Student: The target is an LRAT domain-containing protein from Shewanella, possibly just one domain of it. Its sequence is MNNNLKPGSLLFRSKGIVEHVGVYLGGDRVIHSSPETGVKVVLIKEFCKGKAIKVQNVEDLDVETLSTRIETIFAGSTEYCLTSRNCQHIANYLIHGTPVSPQLRWALLGGVLGSLFATYRGSNSMLYLAGGALLGCLVYSGSLKYDLLLNENEIGSAIL

The starting design is a 63-residue minibinder: QLEMLKDMPPPQKSFANFAMFFIKDSLDNGNEDEARQLAELFAWTFDESEEFVDELLDYLRSQ

Structure prediction before any mutation:
């Protein structure tokens, strides 16, 4: 069983129905974007907030590419923006080079589908829009596959 | 048949099928602009191109 975290691994922490994501940088450091601070490098224990984390390993990403993308982020706007610079936009940019939030996209699709379904049934569109967006988030979150689950007490050994 | 459906996790596949139901319904009712807008949202969600949108609409028209 391989518990070692590699720089570039995606770290997920549950925030209820949505997943918060950051990118492991090596040592005890994680980069993420949060509503409270925008883009910031934090301690992995601070990122975890006493919760278990789920890990996706990322292949074929070299450290120089990751470092260059980090520099690009800090050269631009680091303020949190739900639609352009949420945690997933930042993580996806760092890993794949494109600032995309799959969770937001699924939520928007779900909301539109919910609204259409409400119209089809003659019901309240706003409730179905909200419910559809929630369902879209859950569909995305429930479809994620993880390579490793680390409880809080396992994090110290994983970063060594 | 759309290749993207083959490897899609079951919850995502169900959601995709639900979206395609509404796109197809719009096509069947002659609402071409609405159908295209929905197909573009669908493609955008899966990070697909405008070429995919045309393929999706053609596929659904054939169903």
């Amino acid at each position: 069983m391989n518990n070692n975290l590699k720089p570039g691994s995606l770290l997920f922490r549950s925030k209820g129905i949505v997943e918060h994501v950051g990118v492991y940088l090596g040592g005890d450091r994680v980069i993420h974007s949060s509503p409270e601070t925008g883009v910031k490098v934090v301690l992995i224990k601070e990122f975890c907030k006493g919760k278990a984390i789920k890990v996706q390993n990322v292949e074929d990403l070299d450290v120089e590419t990751l470092s260059t993308r980090i520099e690009t982020i800090f050269a631009g706007s680091t303020e949190y923006c739900l639609t352009s610079r949420n945690c997933q936009h930042i993580a996806n940019y760092l890993i794949h080079g494109t600032p995309v939030s799959p969770q937001l996209r699924w939520a928007l699709l779900g909301g539109v589908l919910g609204s259409l379904f409400a119209t089809y049934r003659g019901s309240n569109s706003m409730l179905y829009l909200a419910g559809g967006a929630l369902l879209g988030c859950l569909v995305y979150s429930g479809s994620l596959k993880y390579d490793l689950l680390l409880n809080e007490n396992e994090i110290g050994s994983a970063i060594l | 048949q759309l290749e993207m459906l083959k490897d899609m996790p079951p919850p995502q596949k169900s959601f995709a099928n639900f979206a395609m139901f509404f796109i197809k319904d719009s096509l069947d009712n002659g609402n071409e602009d609405e159908a295209r807008q929905l197909a573009e949202l669908f493609a955008w969600t899966f990070d697909e191109s405008e070429e995919f949108v045309d393929e999706l609409l053609d596929y659904l028209r054939s169903q």

Where on the target does it sit?

Tutor: On a largely helical, hydrophobic surface, roughly from R105 to Y120 and from L135 to S143. Residues numbered 100 and above here are the target's, and lower numbers are the binder's. All structures and binding effects are computed by a model, not measured.

Student: Suppose F22→Y is introduced. What happens to predicted binding?

Tutor: Probably little change, so the starting design remains the current lead. F22, in the binder's first helix, rests against the target's L116 and F117. Tyrosine keeps the ring and adds a hydroxyl, but the model cannot place this candidate reliably, so its contacts are unknown.

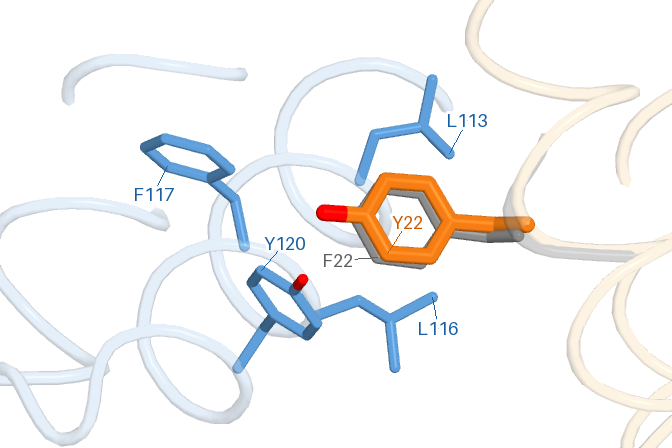
F22→Y near L116, F117 and Y120, with the old side chain gray, the new one orange and target residues blue. Each close-up shows one of several predicted models, with close polar atoms joined by dashes; some don't hold up in repeat predictions, and the text doesn't count them.

Student: Is P11→Q/F18→W a predicted gain, a loss or neutral?

Tutor: A gain, and it becomes the current lead. Both edits are in the first helix. P11 grazes V139, and Q11 also brushes G142. W18 covers L113 and F117 as phenylalanine did, while Q12 loses V139. The larger ring may bury more hydrophobic surface, but neither edit can be credited separately.

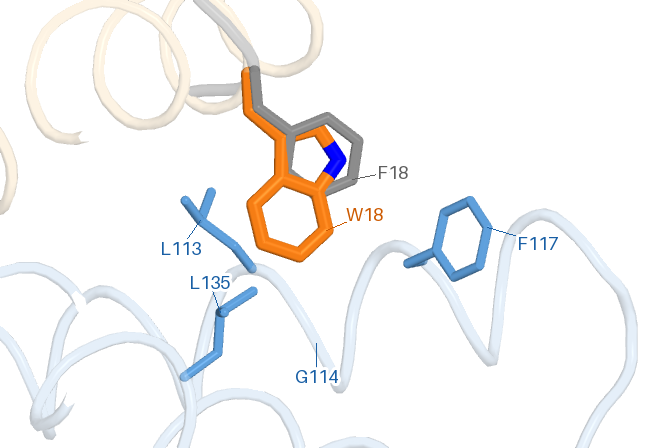
F18→W beside L113, G114, F117 and L135.

Student: Would Q12→W be expected to bind less well than the current lead?

Tutor: Yes, less well, so Q12 stays. The glutamine lies against W106 and S143 and hydrogen-bonds to the serine. The tryptophan candidate has no dependable placement, though its ring may simply be too bulky for this spot.

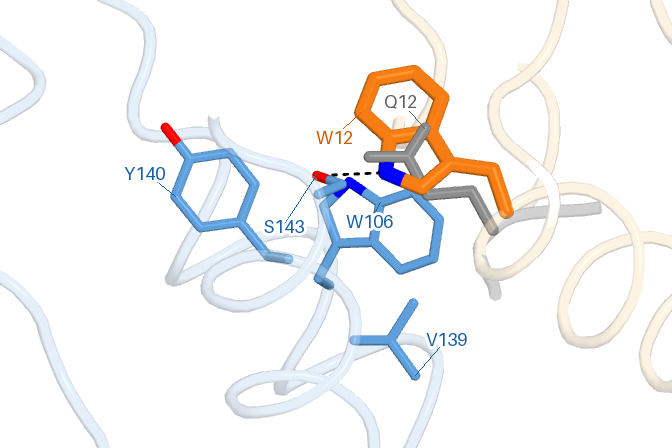
Q12→W with W106, V139 and S143.

Student: Can F21→W/F22→K be regarded as beneficial?

Tutor: No, it is predicted to be detrimental and is dropped. F21 touches Y120, whereas W21 finds no steady partner. F22 spans L116, F117 and Y120, while K22 meets L113 and L116. A19 picks up L109, but W18 loses F117. A flexible, charged lysine seems a poor substitute for a ring here, though either edit could be responsible.

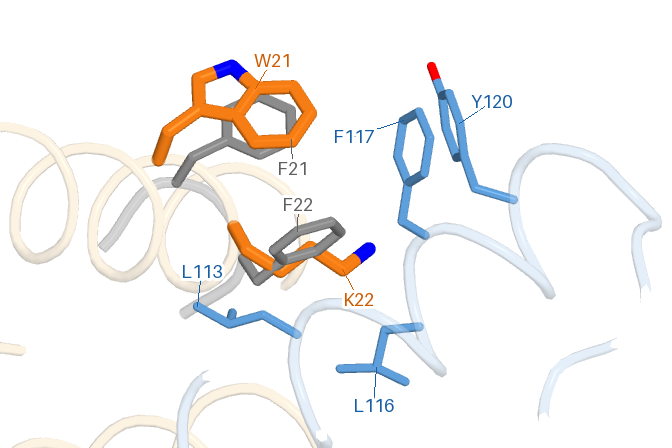
F21→W/F22→K near L116, F117 and Y120.

Student: What would Q11→E/L38→E do?

Tutor: Binding would probably weaken, so neither is kept. Q11 only skims V139 and G142, while L38, in the second helix, leans on L116. The candidate's position is uncertain. Burying a carboxylate against leucine would be costly, which is a plausible cause, but it is not isolated.

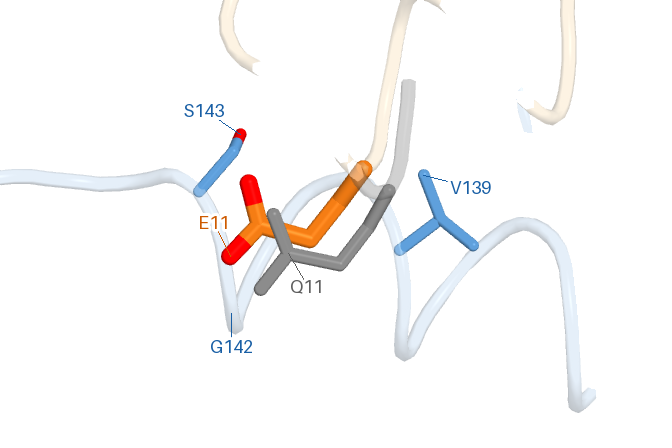
Q11→E near V139, G142 and S143.

Student: How would you label F22→I: gain, loss or neutral?

Tutor: A predicted loss, and F22 stays. Isoleucine touches only L113, giving up L116, F117 and Y120, and the neighboring F21 loses Y120 too. Hydrophobicity alone appears insufficient: a short, branched side chain probably lacks the ring's reach.

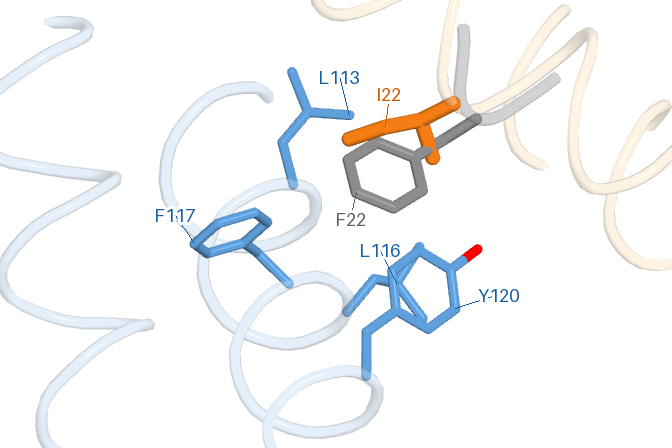
F22→I with L113, L116, F117 and Y120.

Student: Is F15→Y expected to bind less well than the current lead?

Tutor: No, it is predicted to bind far better, and it takes over as the current lead. F15, in the first helix, nestles among W106, L109, G110, L113, L135, G136 and V139. Y15 keeps most of these, giving up L113 and L135, and hydrogen-bonds to the backbone at W106 and G110. W18 now reaches L135. The glycines probably let the ring approach the main chain, where its hydroxyl finds polar partners within a greasy site.

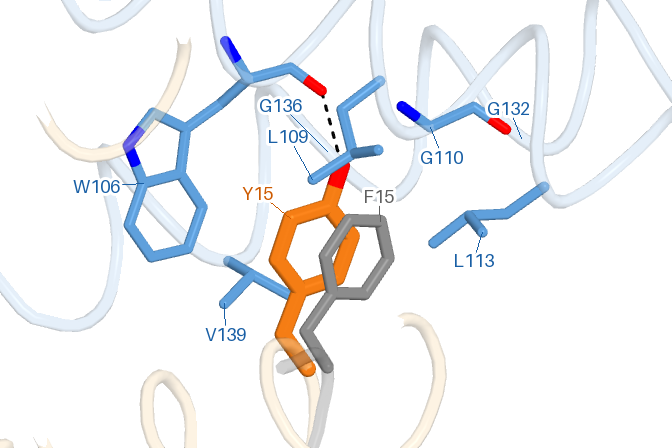
F15→Y among W106, L109, G110, G136 and V139.

Student: Does Q12→V/F22→Y count as beneficial?

Tutor: Yes, the model favors it, and both edits join the current lead. V12 keeps W106 but gives up S143 and its hydrogen bond. Y22 keeps L116 and loses F117. Fewer contacts do not explain an improvement. F22→Y alone was about neutral earlier, which hints that a compact valine suits W106, but the background has changed since then.

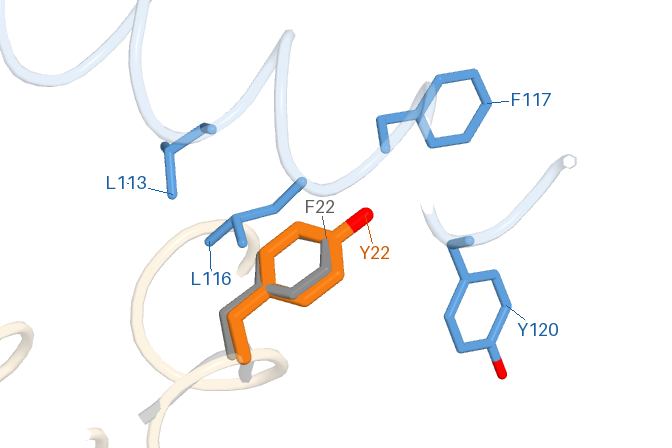
F22→Y beside L116, F117 and Y120.

Student: Suppose we introduce Y22→V/F46→I. What follows?

Tutor: Predicted binding weakens sharply, and the pair is discarded. Y22 rests on L116, and F46, at the end of the second helix, lies against W106 and L109. The new contacts cannot be read with confidence. Both rings become smaller, branched side chains, which could leave gaps in separate parts of the interface.

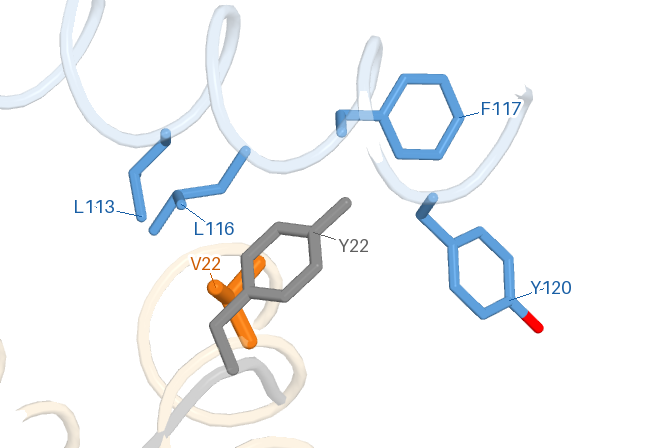
Y22→V near L113, L116 and Y120.

Student: And F46→L by itself: gain, loss or neutral?

Tutor: A large predicted loss, so F46 is retained. Leucine still touches W106 but misses L109. Y15 also loses L109 and its hydrogen bond to the W106 backbone, and W18 loses L135. New contacts, Y15 with L113 and the G132 backbone and P9 with S143, do not compensate. F46's ring may help hold the binder in the position that suits Y15.

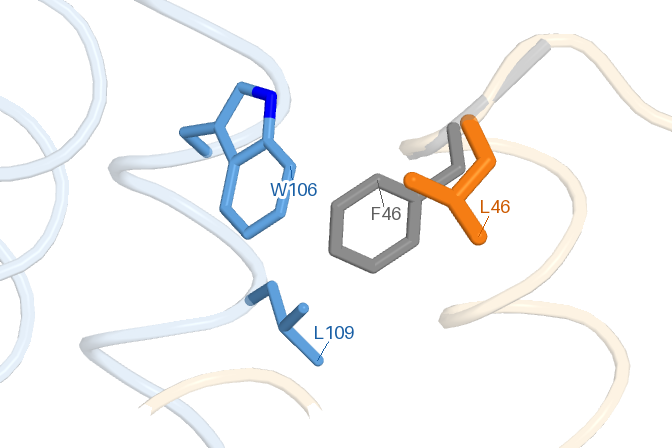
F46→L against W106 and L109.

Student: Would Y22→W/E34→L/L41→F be predicted to bind less well?

Tutor: Yes, and the current lead stands. W22 spreads beyond L116 to L113, F117 and Y120. In the second helix, F41 adds L108 to leucine's L109 and V112, while L34 loses glutamate's faint touch on L116. The contacts do not explain the decline. Larger rings might strain the fit, so touching more residues need not help.

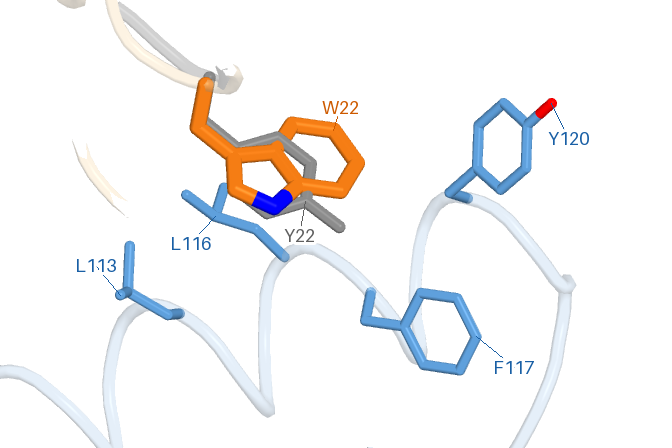
Y22→W with L113, L116, F117 and Y120.

Student: Can E40→S be considered beneficial?

Tutor: No, it is inconsequential in the prediction and is not carried forward. Neither side chain at this second-helix position makes steady contact with the target. Elsewhere Y22 meets Y120 and D25 hydrogen-bonds to it, with no clear benefit.

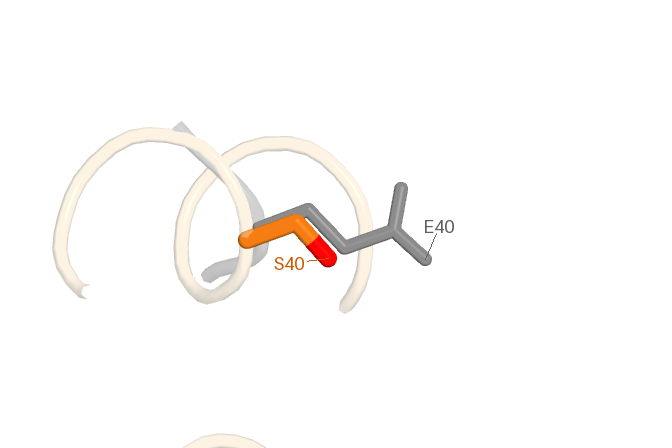
E40→S, with no target residue close enough to be drawn.

Student: What happens with M20→Q/D47→E/E48→Q?

Tutor: Binding would likely improve, and this candidate becomes the current lead. Position 20 in the first helix and position 48 in a loop have no steady target contact before or after. In that loop, D47's salt bridge with R105 gives way to E47 lightly brushing V100, P102 and R105. These contacts leave the gain unexplained, but the salt bridge seems dispensable.

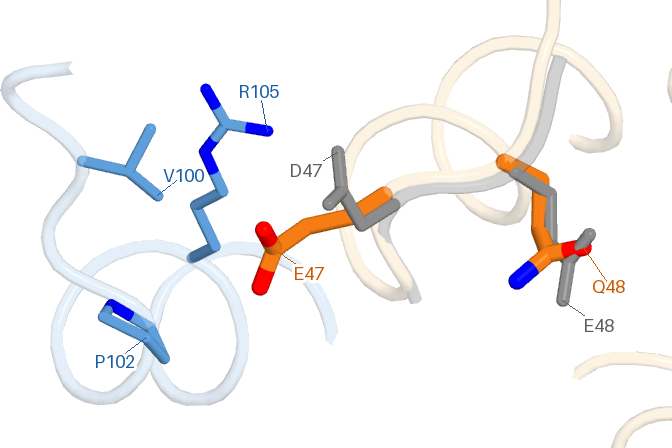
D47→E/E48→Q near V100, P102 and R105.

Student: Which label fits V12→Q/Y15→A: gain, loss or neutral?

Tutor: Loss, and a large one by prediction, so it is set aside. V12 touches W106, and Y15 supplies both packing and backbone hydrogen bonds. The model finds no trustworthy arrangement afterward. Earlier leads accommodated Q12, so suspicion falls on alanine, which has neither ring nor hydroxyl.

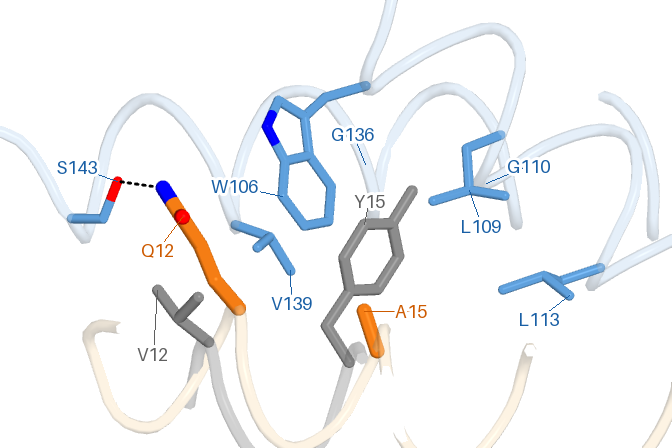
V12→Q/Y15→A near W106, G110, V139 and S143.

Student: Would A19→E/E34→Q be expected to fall below the current lead?

Tutor: Yes, far below, and it is not adopted. A19, in the first helix, tucks against L109 and L113, whereas E34 merely grazes L116. With no reliable placement, I can only infer that a longer, charged side chain fits badly between those leucines. E34→Q looks milder but is not tested alone.

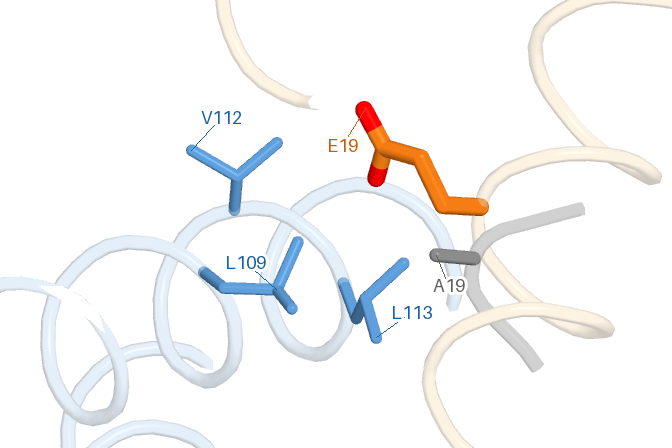
A19→E beside L109, V112 and L113.

Student: Is Y15→M/W18→F/Y22→K beneficial?

Tutor: No, it is predicted to be strongly detrimental, and none of it is kept. In the current lead, W18 covers L113, G114 and L135, while Y22 touches L113, L116 and Y120 and hydrogen-bonds to the F117 backbone. The edits shrink one ring and remove both tyrosines, including Y15 with its backbone bonds. The resulting complex is too uncertain to divide the blame.

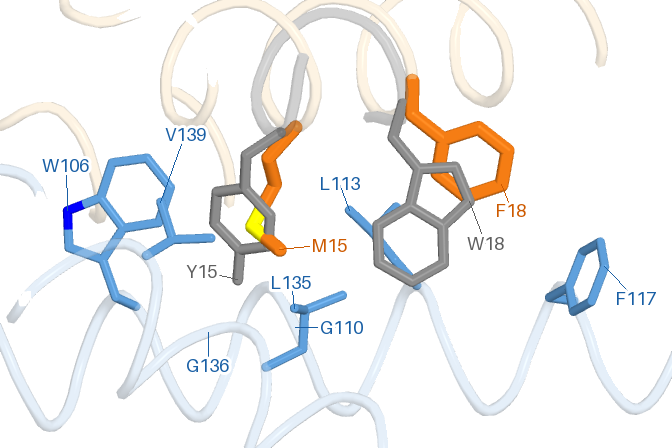
Y15→M/W18→F near W106, G110, L113 and L135.

Student: Suppose the edits are Q11→H/Y15→L/L38→H. What then?

Tutor: Binding would probably weaken greatly, so the current lead is unchanged. Q11 now hydrogen-bonds to the G142 backbone, Y15 bonds at W106 and G110, and L38 contacts L116. The replacements' contacts are unresolved. Leucine cannot make tyrosine's hydrogen bonds, and histidine is more polar than the leucine facing L116, so several causes are possible.

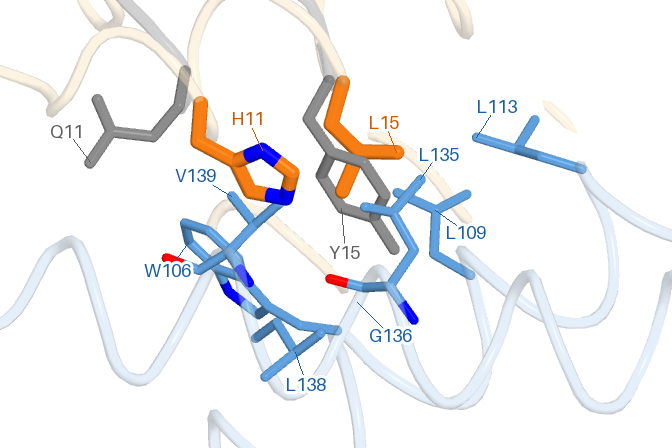
Q11→H/Y15→L laid onto the earlier design's pose, near W106, L109, G136 and V139.

Student: Gain, loss or neutral for Y15→F/Y22→M/F46→Q?

Tutor: A large predicted loss, and it is rejected. F15 lacks the hydroxyl, M22 lacks the ring that lay against L116 and Y120, and polar Q46 replaces the ring against W106 and L109. The model cannot settle on a placement. The result agrees with the single edits at these positions, without showing which change matters most.

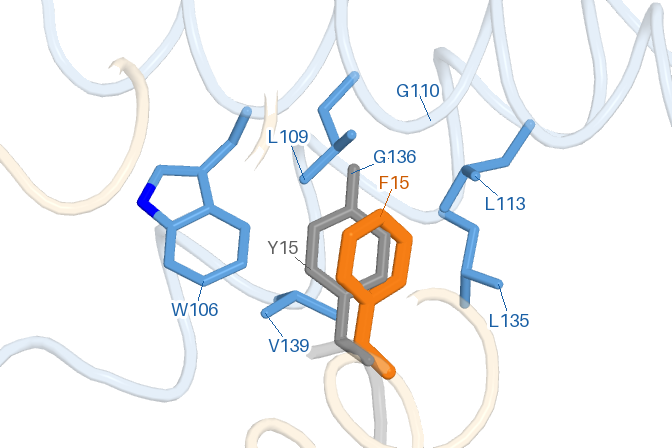
Y15→F among W106, G110, L113 and V139.

Student: Is W18→G/W44→F predicted to bind less well?

Tutor: Yes, far less well, and both tryptophans stay. G18 has no steady contact where W18 covered L113, G114 and L135, and glycine may also loosen the helix. In the second helix, F44 keeps R105, including the backbone hydrogen bond, but loses L108. Lost hydrophobic coverage is the likely reason, with each edit's share unknown.

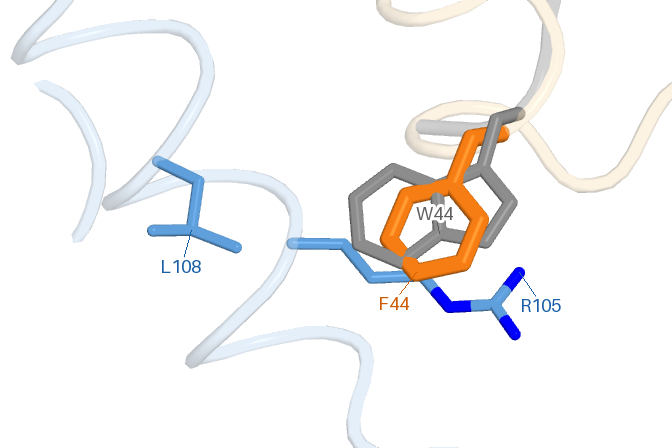
W44→F beside R105 and L108.

Student: Which design comes out best overall?

Tutor: The one carrying P11→Q/Q12→V/F15→Y/F18→W/M20→Q/F22→Y/D47→E/E48→Q. It is predicted to bind far better than the start, with a confidently modelled interface. Its sequence is QLEMLKDMPPQVKSYANWAQFYIKDSLDNGNEDEARQLAELFAWTFEQSEEFVDELLDYLRSQ

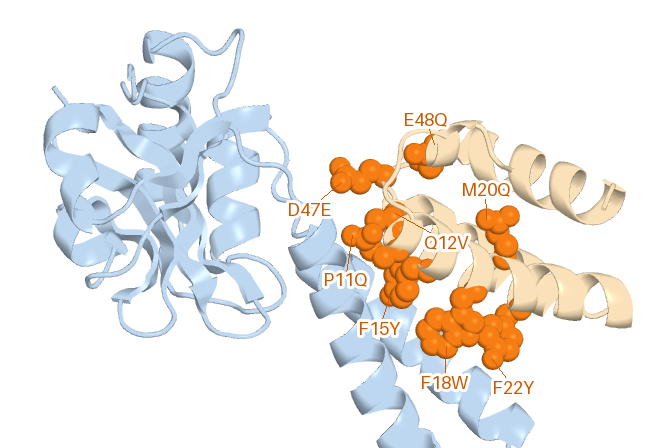
The final complex, with the target pale blue, the binder pale orange and side chains that differ from the start as orange spheres.

Student: So what does this target want from a binder?

Tutor: The predictions favor a hydrophobic face across both helices, with a few well-placed hydrogen bonds. The clearest preferences are tyrosine at 15, bonding to the backbone at W106 and G110, and phenylalanine at 46, against W106 and L109. Position 22 does best with phenylalanine or tyrosine facing L116 and Y120.

Evidence from combined edits also favors tryptophan at 18 over L113 and L135, compact valine at 12 and alanine at 19, leucines at 38 and 41, and tryptophan at 44 along R105 and L108. Around these, the final model has T45 against R105, W106 and L109, with Q11 bonding to G142 and D25 to Y120.

The predictions argue against trading the key rings for aliphatic side chains, putting charge against the target's leucines, or adding bulk at 12. Neither a salt bridge to R105 nor a wider spread of contacts guarantees better predicted binding.